The nanobody covered a surface of the Eubacteriales chemotaxis protein CheW made mostly of β-strands, where hydrophobic side chains and exposed backbone lay among charged residues, bordered by loops and a short stretch of helix.

CheW sequence: MAAEVSKQYIIIYLNNIPHAIEIKYIESIIVMQNITRIPKAQSYFKGVINLRGDVVPVMSLRLRLKMDECDYTNSTRIIILKLEEHGAPVGVIVDAVKEVISLDDSDIEKLSYDETEEKASNSLGIGKYKDELISILNVPSIIGGEKKND

Starting nanobody (VHH): QVQLVESGGGLVQAGGSLKVSCAASGRTSDIEVMAWFRQAPGKEREFVSGIIEAGLPRYADSVKGRFTISRDNTKNTVSLQMDSLKPEDTAVYYCAADRSWPGSGTKPSDYDYWGQGTQVTVSS

Predicted structure:
């Protein structure tokens, strides 16, 4: 029990490449629904959705990470992320959600970012998953919008 | 456009075990979360356990450690293994499903799709 809850991650796919999102940031996971486009948004910003009466901005995680967009499928999901309990939710579109894993600090190797601030990096480090190395996503950097050395 | 069918209910003595299962059909791509609720005579329907597509389980406090939920996404089934059963576990057990997992998913109003239920009776 204690080892199982040290830190849990959801494995998501983008272009068949696994990435990990720490579960503490995940408020909900939903199937795709219609997105209302908002003019003059950044390229990765797709618009807003109505989630139980709340307007939630939604972005393409592929585009946010500088990957090419793809058509949505039956596996496509929107993950609703929050940085803190009272923070504003933000939705991210992923190709698929696969599984939940637990990782200890020893399973994660922090990459060298000597020239780059960690807050600006989209990755916190590398974890091992099914004999593959995966990027642990930096959720605050991805959805927080703070850019200091841009 | 999702149909849910429960099976596996029955009569069991206190301390015994029982497994209930639920099969989903129809537009199963619309299912993110599957859950079990139960309703005893004269009581309101209450959350028992839930599990999302990625396999993360949730349990009501009253069943933690005794019940185990599992999900087979290829067969679109969810099962609830119920061990150490008590007379107060006697209820109709309902399978529920929804396109959205709202982080808790413990209210009946969180779920659009429901099965017809299966009776579980635990004798003292």
């Amino acid at each position: 029990m204690a080892a199982e809850v040290s830190k849990q991650y959801i494995i998501i796919y983008l272009n068949n490449i696994p990435h990990a999102i720490e579960i503490k940031y995940i408020e909900s996971i939903i199937v795709m629904q219609n997105i209302t486009r908002i003019p003059k948004a950044q390229s990765y910003f797709k618009g807003v959705i109505n989630l139980r009466g709340d307007v939630v901005p939604v972005m393409s995680l592929r585009l946010r990470l500088k990957m090419d967009e793809c058509d949505y499928t039956n596996s496509t999901r929107i993950i609703i992320l929050k940085l803190e309990e009272h923070g504003a939710p933000v939705g991210v579109i992923v190709d698929a959600v696969k599984e939940v894993i637990s990782l200890d600090d020893s399973d994660i190797e922090k990459l060298s970012y000597d020239e780059t601030e960690e807050k600006a990096s989209n990755s916190l480090g590398i974890g091992k998953y099914k004999d593959e190395l995966i990027s642990i996503l930096n959720v605050p950097s991805i959805i927080g919008g703070e850019k200091k050395n841009d | 456009q999702v149909q849910l069918v429960e099976s596996g209910g029955g009569l069991v003595q206190a301390g015994g075990s029982l497994k209930v299962s639920c099969a989903a059909s129809g537009r199963t791509s619309d299912i993110e979360v599957m859950a079990w609720f139960r309703q005893a005579p004269g009581k309101e329907r209450e959350f028992v356990s839930g599990i999302i597509e990625a396999g993360l389980p949730r349990y009501a406090d009253s069943v933690k450690g005794r019940f185990t939920i599992s999900r087979d996404n290829t067969k679109n089934t969810v099962s609830l293994q119920m061990d150490s059963l008590k007379p107060e576990d006697t209820a109709v057990y309902y399978c529920a499903a929804d396109r959205s997992w709202p982080g808790s998913g413990t209210k009946p109003s969180d779920y659009d799709y429901w099965g017809q239920g299966t009776q579980v009776t635990v004798s003292s």

The structures and the direction of every change in binding were computed, and none was checked by experiment. Numbering runs sequentially along each chain, without an antibody scheme.

In the starting design, the first baseline, CDR3 lay along a CheW strand, with binder R99, W101 and G103 making backbone hydrogen bonds to target V31, I29 and E27, respectively. Binder E32 and E53 formed salt bridges with target R77. In CDR2, A54 met target E99 and V100, and L56 rested against target I23 and V100. In CDR1, S29 touched target N74.

## Variant 1: D30→Y and G103→F

This pair was predicted to be damaging. Binder D30 had only grazed target V31, while G103 had bonded to the backbone of target E27. The variant could not be placed reliably on CheW, leaving it unclear which aromatic ring was responsible, and the baseline stayed.

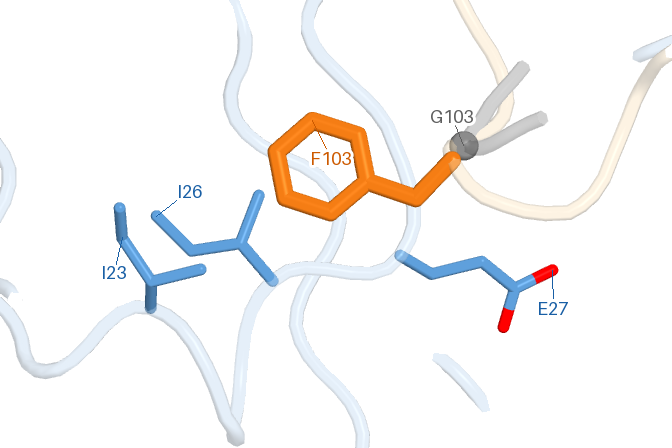
G103→F beside target I23, I26 and E27, with the old side chain gray, the new one orange and target residues blue. Here and below, any dashes link polar atoms that lie close in one sampled model; a bond that most other predictions lack is treated as absent in the text.

## Variant 2: E53→Y and W101→I

Together, these mutations were expected to reduce affinity sharply, and were dropped. Tyrosine lacks the charge that paired binder E53 with target R77, and isoleucine offers less surface than the tryptophan that had covered target S28 and I29. Either loss could have mattered, as no dependable model of the complex emerged.

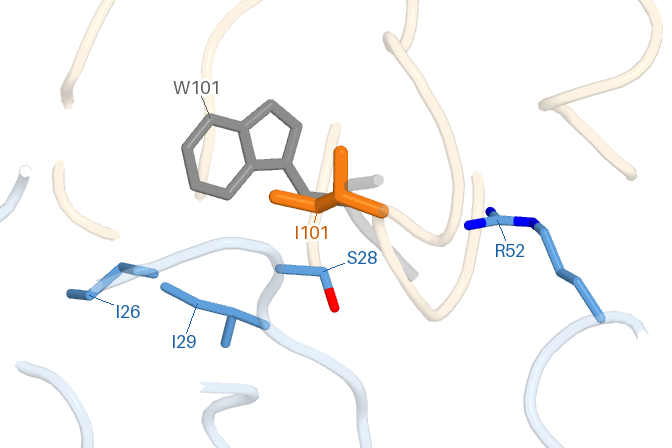
W101→I overlaid on the earlier pose, with target I26, S28, I29 and R52.

## Variant 3: S100→T

The modelled interaction became much stronger, making this the new baseline. Binder S100 had packed against target I30, whereas T100 lightly brushed target S28, I29, I30, L51 and R52. Its neighbour W101 gained a backbone hydrogen bond to target S28. Such light contacts hardly explain so large a gain, but β-branched threonine favors an extended backbone and may have steadied CDR3 along the target strand.

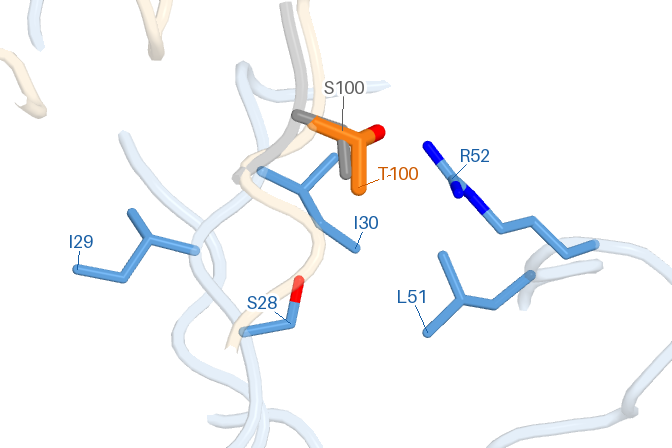
S100→T among target S28, I29, I30, L51 and R52.

## Variant 4: R99→K and W101→F

The prediction for this pair was severely damaging, and neither mutation was kept. Binder R99 and W101 had held target V31 and I29, respectively, through both packing and backbone bonds. The replacements preserved a positive charge and an aromatic ring, yet gave no trustworthy binding geometry, so chemical class alone was apparently insufficient.

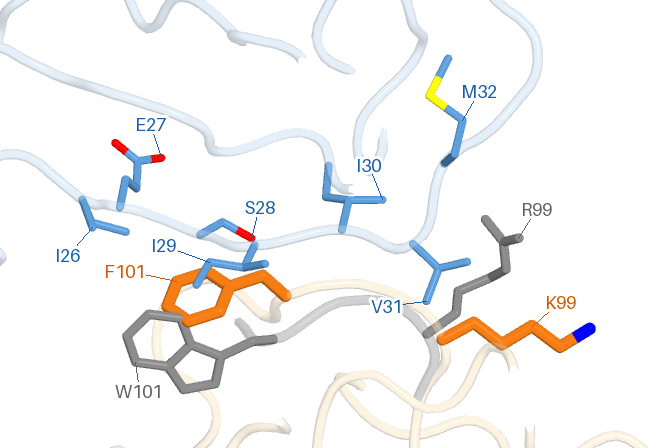
W101→F and R99→K overlaid on the earlier pose, along target I26 to M32.

## Variant 5: L56→I and T100→K

With these mutations the modelled interaction grew far weaker, so the baseline held. Binder L56 had lain against target I23 and V100, and T100 near target I30 and R52. The new contacts were uncertain. Isoleucine's different branching might have fitted the hydrophobic patch poorly, or lysine might have been repelled by target R52.

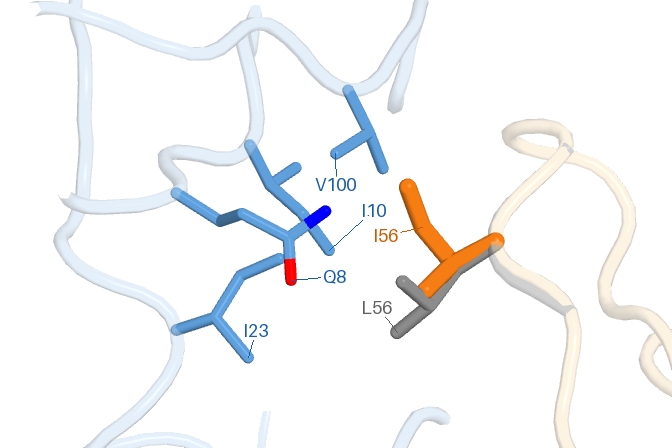
L56→I overlaid on the earlier pose, with target Q8, I10, I23 and V100.

## Variant 6: S29→I and I52→V

A large loss of affinity was expected from this combination, which was set aside. Binder S29 had contacted target N74, and I52 had just reached target I10 and I29. These modest contacts did not explain the loss, and the variant had no reliable placement.

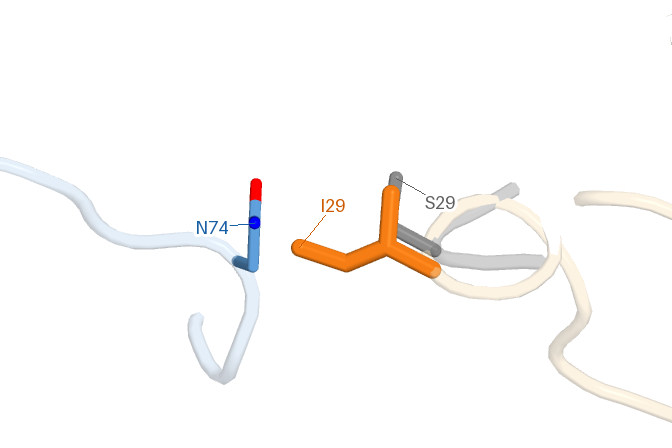
S29→I overlaid on the earlier pose, next to target N74.

## Variant 7: E32→P and W101→Y

This variant was predicted to be highly damaging and went no further. Binder E32 had paired with target R77 and, like W101, leaned on target I29. Proline removes the charge and constrains the backbone, while tyrosine replaces the broad indole with a smaller, hydroxyl-bearing ring. Without a credible bound structure, their effects could not be separated.

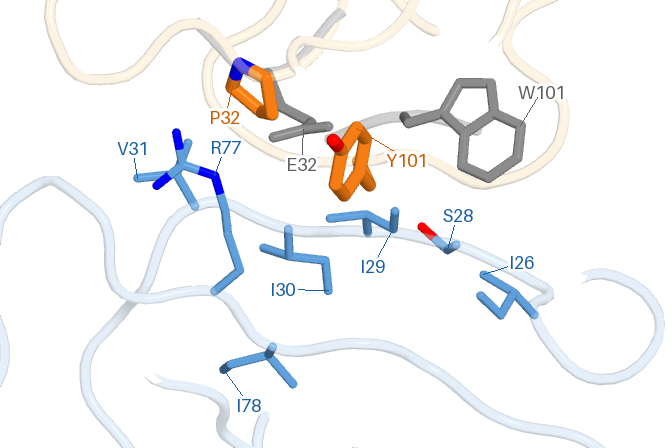
W101→Y and E32→P overlaid on the earlier pose, with target residues including S28, I29, V31 and R77.

## Variant 8: I31→M

This single mutation greatly weakened the modelled interaction, so isoleucine stayed. Binder I31 had skimmed target V31 and R77, and methionine made no persistent contact with CheW. The lost contact seemed too small to explain the outcome; perhaps isoleucine also helped shape CDR1 beside E32.

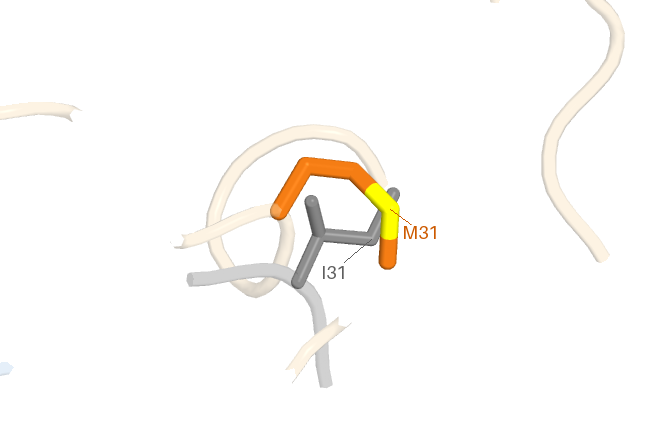
I31→M, with no target residue near enough to draw.

## Variant 9: R99→D

The charge reversal was expected to reduce affinity greatly and was not retained. Binder R99 had packed against target V31 and bonded to its backbone, whereas the aspartate variant found no well-defined position. Aspartate can in principle make the same backbone bond, which suggested that side-chain length or charge mattered here.

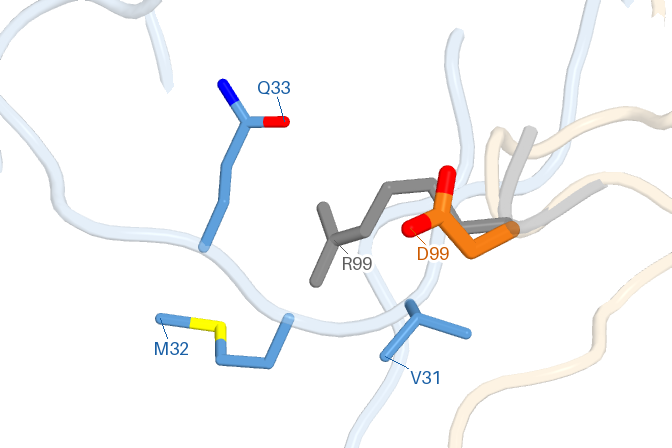
R99→D overlaid on the earlier pose, with target V31, M32 and Q33.

## Variant 10: E32→Y and P102→G

Predicted affinity fell steeply with this pair, leaving the baseline unchanged. Binder E32 had engaged target I29 and R77, while P102 had only marginal contact with target E27 and R52. The new arrangement was uncertain, but tyrosine cannot form the salt bridge, and glycine may have loosened a loop that proline had stiffened.

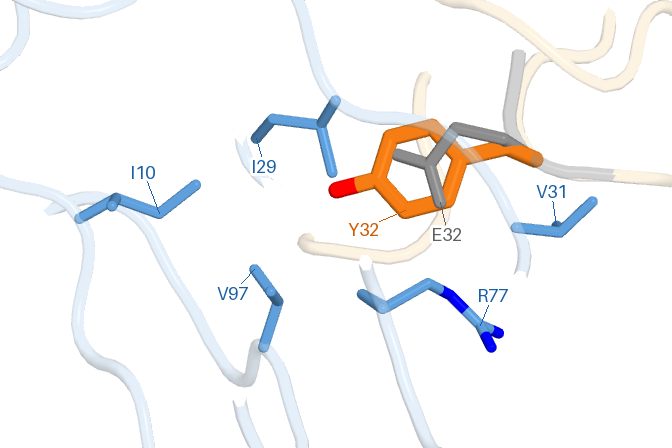
E32→Y with target I10, I29, V31, R77 and V97.

## Variant 11: I52→K

Lysine here was predicted to be very damaging and was discarded. Binder I52 had sat at the edge of contact with target I10 and I29. No reliable complex was obtained, but bringing a charge into these hydrophobic surroundings plausibly cost hydration without supplying a partner.

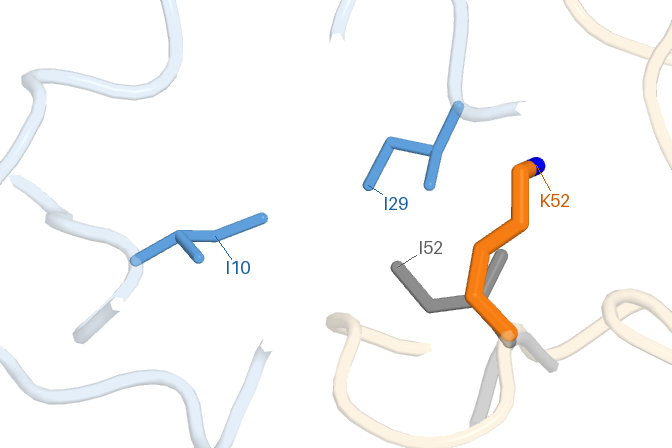
I52→K overlaid on the earlier pose, near target I10 and I29.

## Variant 12: A54→K and T100→M

The modelled interaction was much weaker, and neither mutation carried forward. Binder A54 had rested on target E99, and T100 beside the target strand around I30. Lysine might seem a natural partner for the glutamate, but no dependable structure supported that pairing. Crowding at binder position 54 or lost β-branching at 100 could each have contributed.

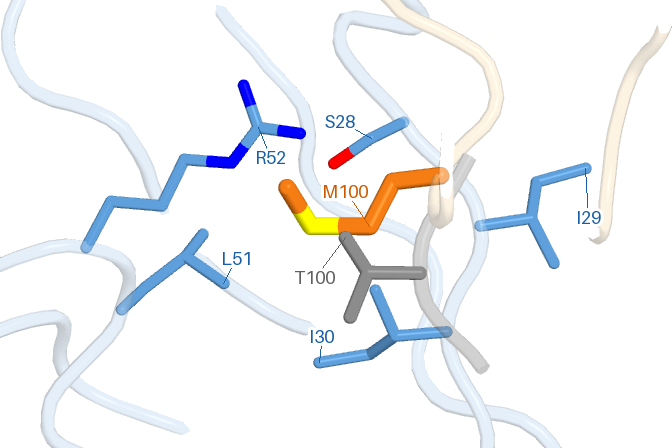
T100→M among target S28, I29, I30, L51 and R52.

## Variant 13: S29→F

This mutation was expected to enhance affinity, and it joined T100 in the baseline. Binder F29 packed against target N74, just as serine had. With the partner unchanged, a reasonable inference is that the flat ring offered more surface to the asparagine.

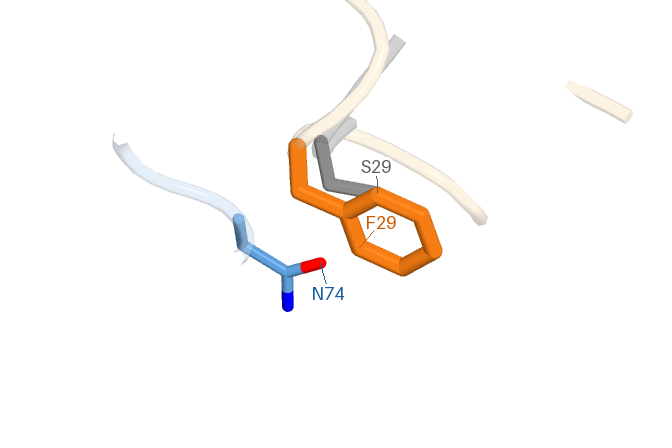
S29→F beside target N74.

## Variant 14: F29→S and R99→K

These mutations weakened the modelled interaction, so F29 and R99 remained. Binder S29 still touched target N74. K99 kept the packing and backbone bond with target V31, but lacked the hydrogen bond that R99 now made to the backbone of target M32. Undoing the previous gain could itself explain the decline, so lysine's own cost was unclear. This sequence differed from variant 4 only in retaining W101, yet it had a defined bound position, pointing to W101→F as the main problem there.

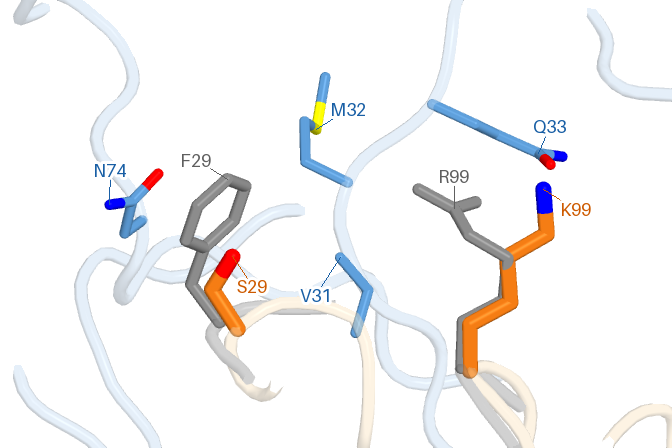
R99→K and F29→S with target V31, M32, Q33 and N74.

## Variant 15: F29→Y and G103→R

This pair was predicted to be advantageous and became the baseline. Binder Y29 preserved the contact with target N74. G103 had by now been only loosely touching target E27, whereas R103 packed against target I23 and E27, hydrogen-bonded to the backbone of target I23 and I26, and restored backbone pairing with E27. Binder A54 also regained its backbone bond with target V100, which had lapsed since the start.

Arginine suits such a site because its long stem can pack while its tip donates hydrogen bonds to carbonyls. The contacts suggested a role for R103, although neither mutation was tested alone. They also showed that this position could house a large side chain, so bulk alone was unlikely to explain variant 1.

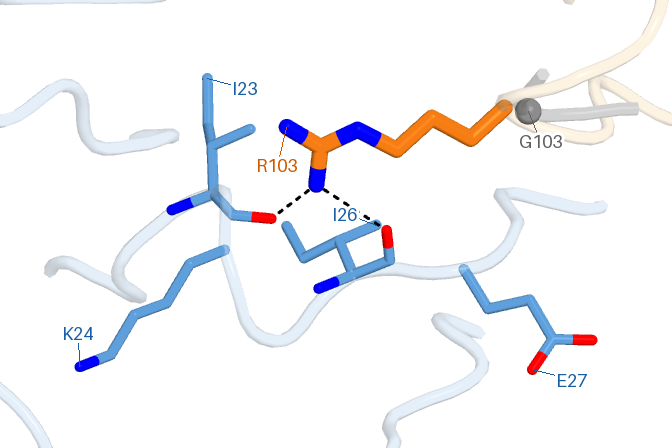
G103→R with target I23, K24, I26 and E27.

## Variant 16: R99→F and W101→Y

Affinity was expected to drop substantially, and the baseline stood. Binder R99 had engaged target V31 and M32, and W101 target S28 and I29. The variant's placement was unresolved, but phenylalanine has no side-chain hydrogen-bond donor, and tyrosine may not have reproduced tryptophan's fit.

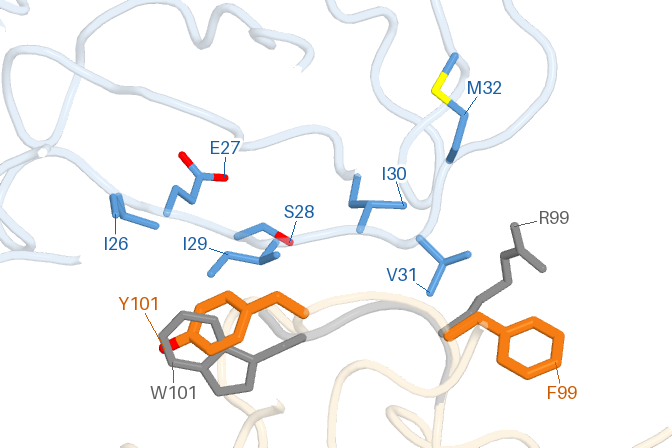
W101→Y and R99→F overlaid on the earlier pose, along target I26 to M32.

## The resulting design

The best design was variant 15, which carried S29→Y, S100→T and G103→R and was predicted to bind far more strongly than the start. Its confidently modelled interface also included salt bridges from binder D98 and D110 to target R52.

Final nanobody: QVQLVESGGGLVQAGGSLKVSCAASGRTYDIEVMAWFRQAPGKEREFVSGIIEAGLPRYADSVKGRFTISRDNTKNTVSLQMDSLKPEDTAVYYCAADRTWPRSGTKPSDYDYWGQGTQVTVSS

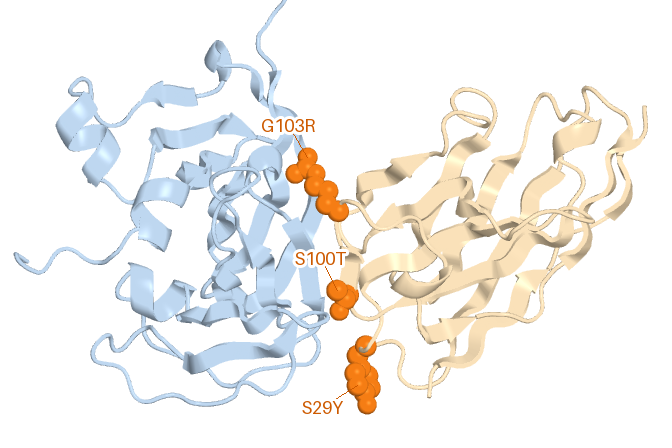
The whole final complex, with CheW pale blue, the nanobody pale orange and side chains that differ from the start as orange spheres.

## What CheW wants from a binder

The predictions favored a CDR3 paired backbone to backbone with target E27, I29 and V31. Along that loop, they preferred arginine at 99 to reach target M32, compact β-branched threonine at 100, and tryptophan at 101 against target S28 and I29. Arginine at binder 103, reaching the backbone of target I23 and I26, was favored in combination with tyrosine at 29, where an aromatic ring suited target N74.

Around this core, the favored designs kept acidic binder residues facing CheW's arginines, with E32 and E53 for target R77, and D98 and D110 for target R52. They also retained the binder's small A54 and hydrophobic I31, I52 and L56.

The clearest mutations to avoid, each predicted to be very damaging alone, were I31→M, I52→K and R99→D. Replacing binder W101 also looked costly. The case for preserving E32, E53, A54, L56 and P102 was less direct, because each changed only alongside another residue, and D98 and D110 were never varied.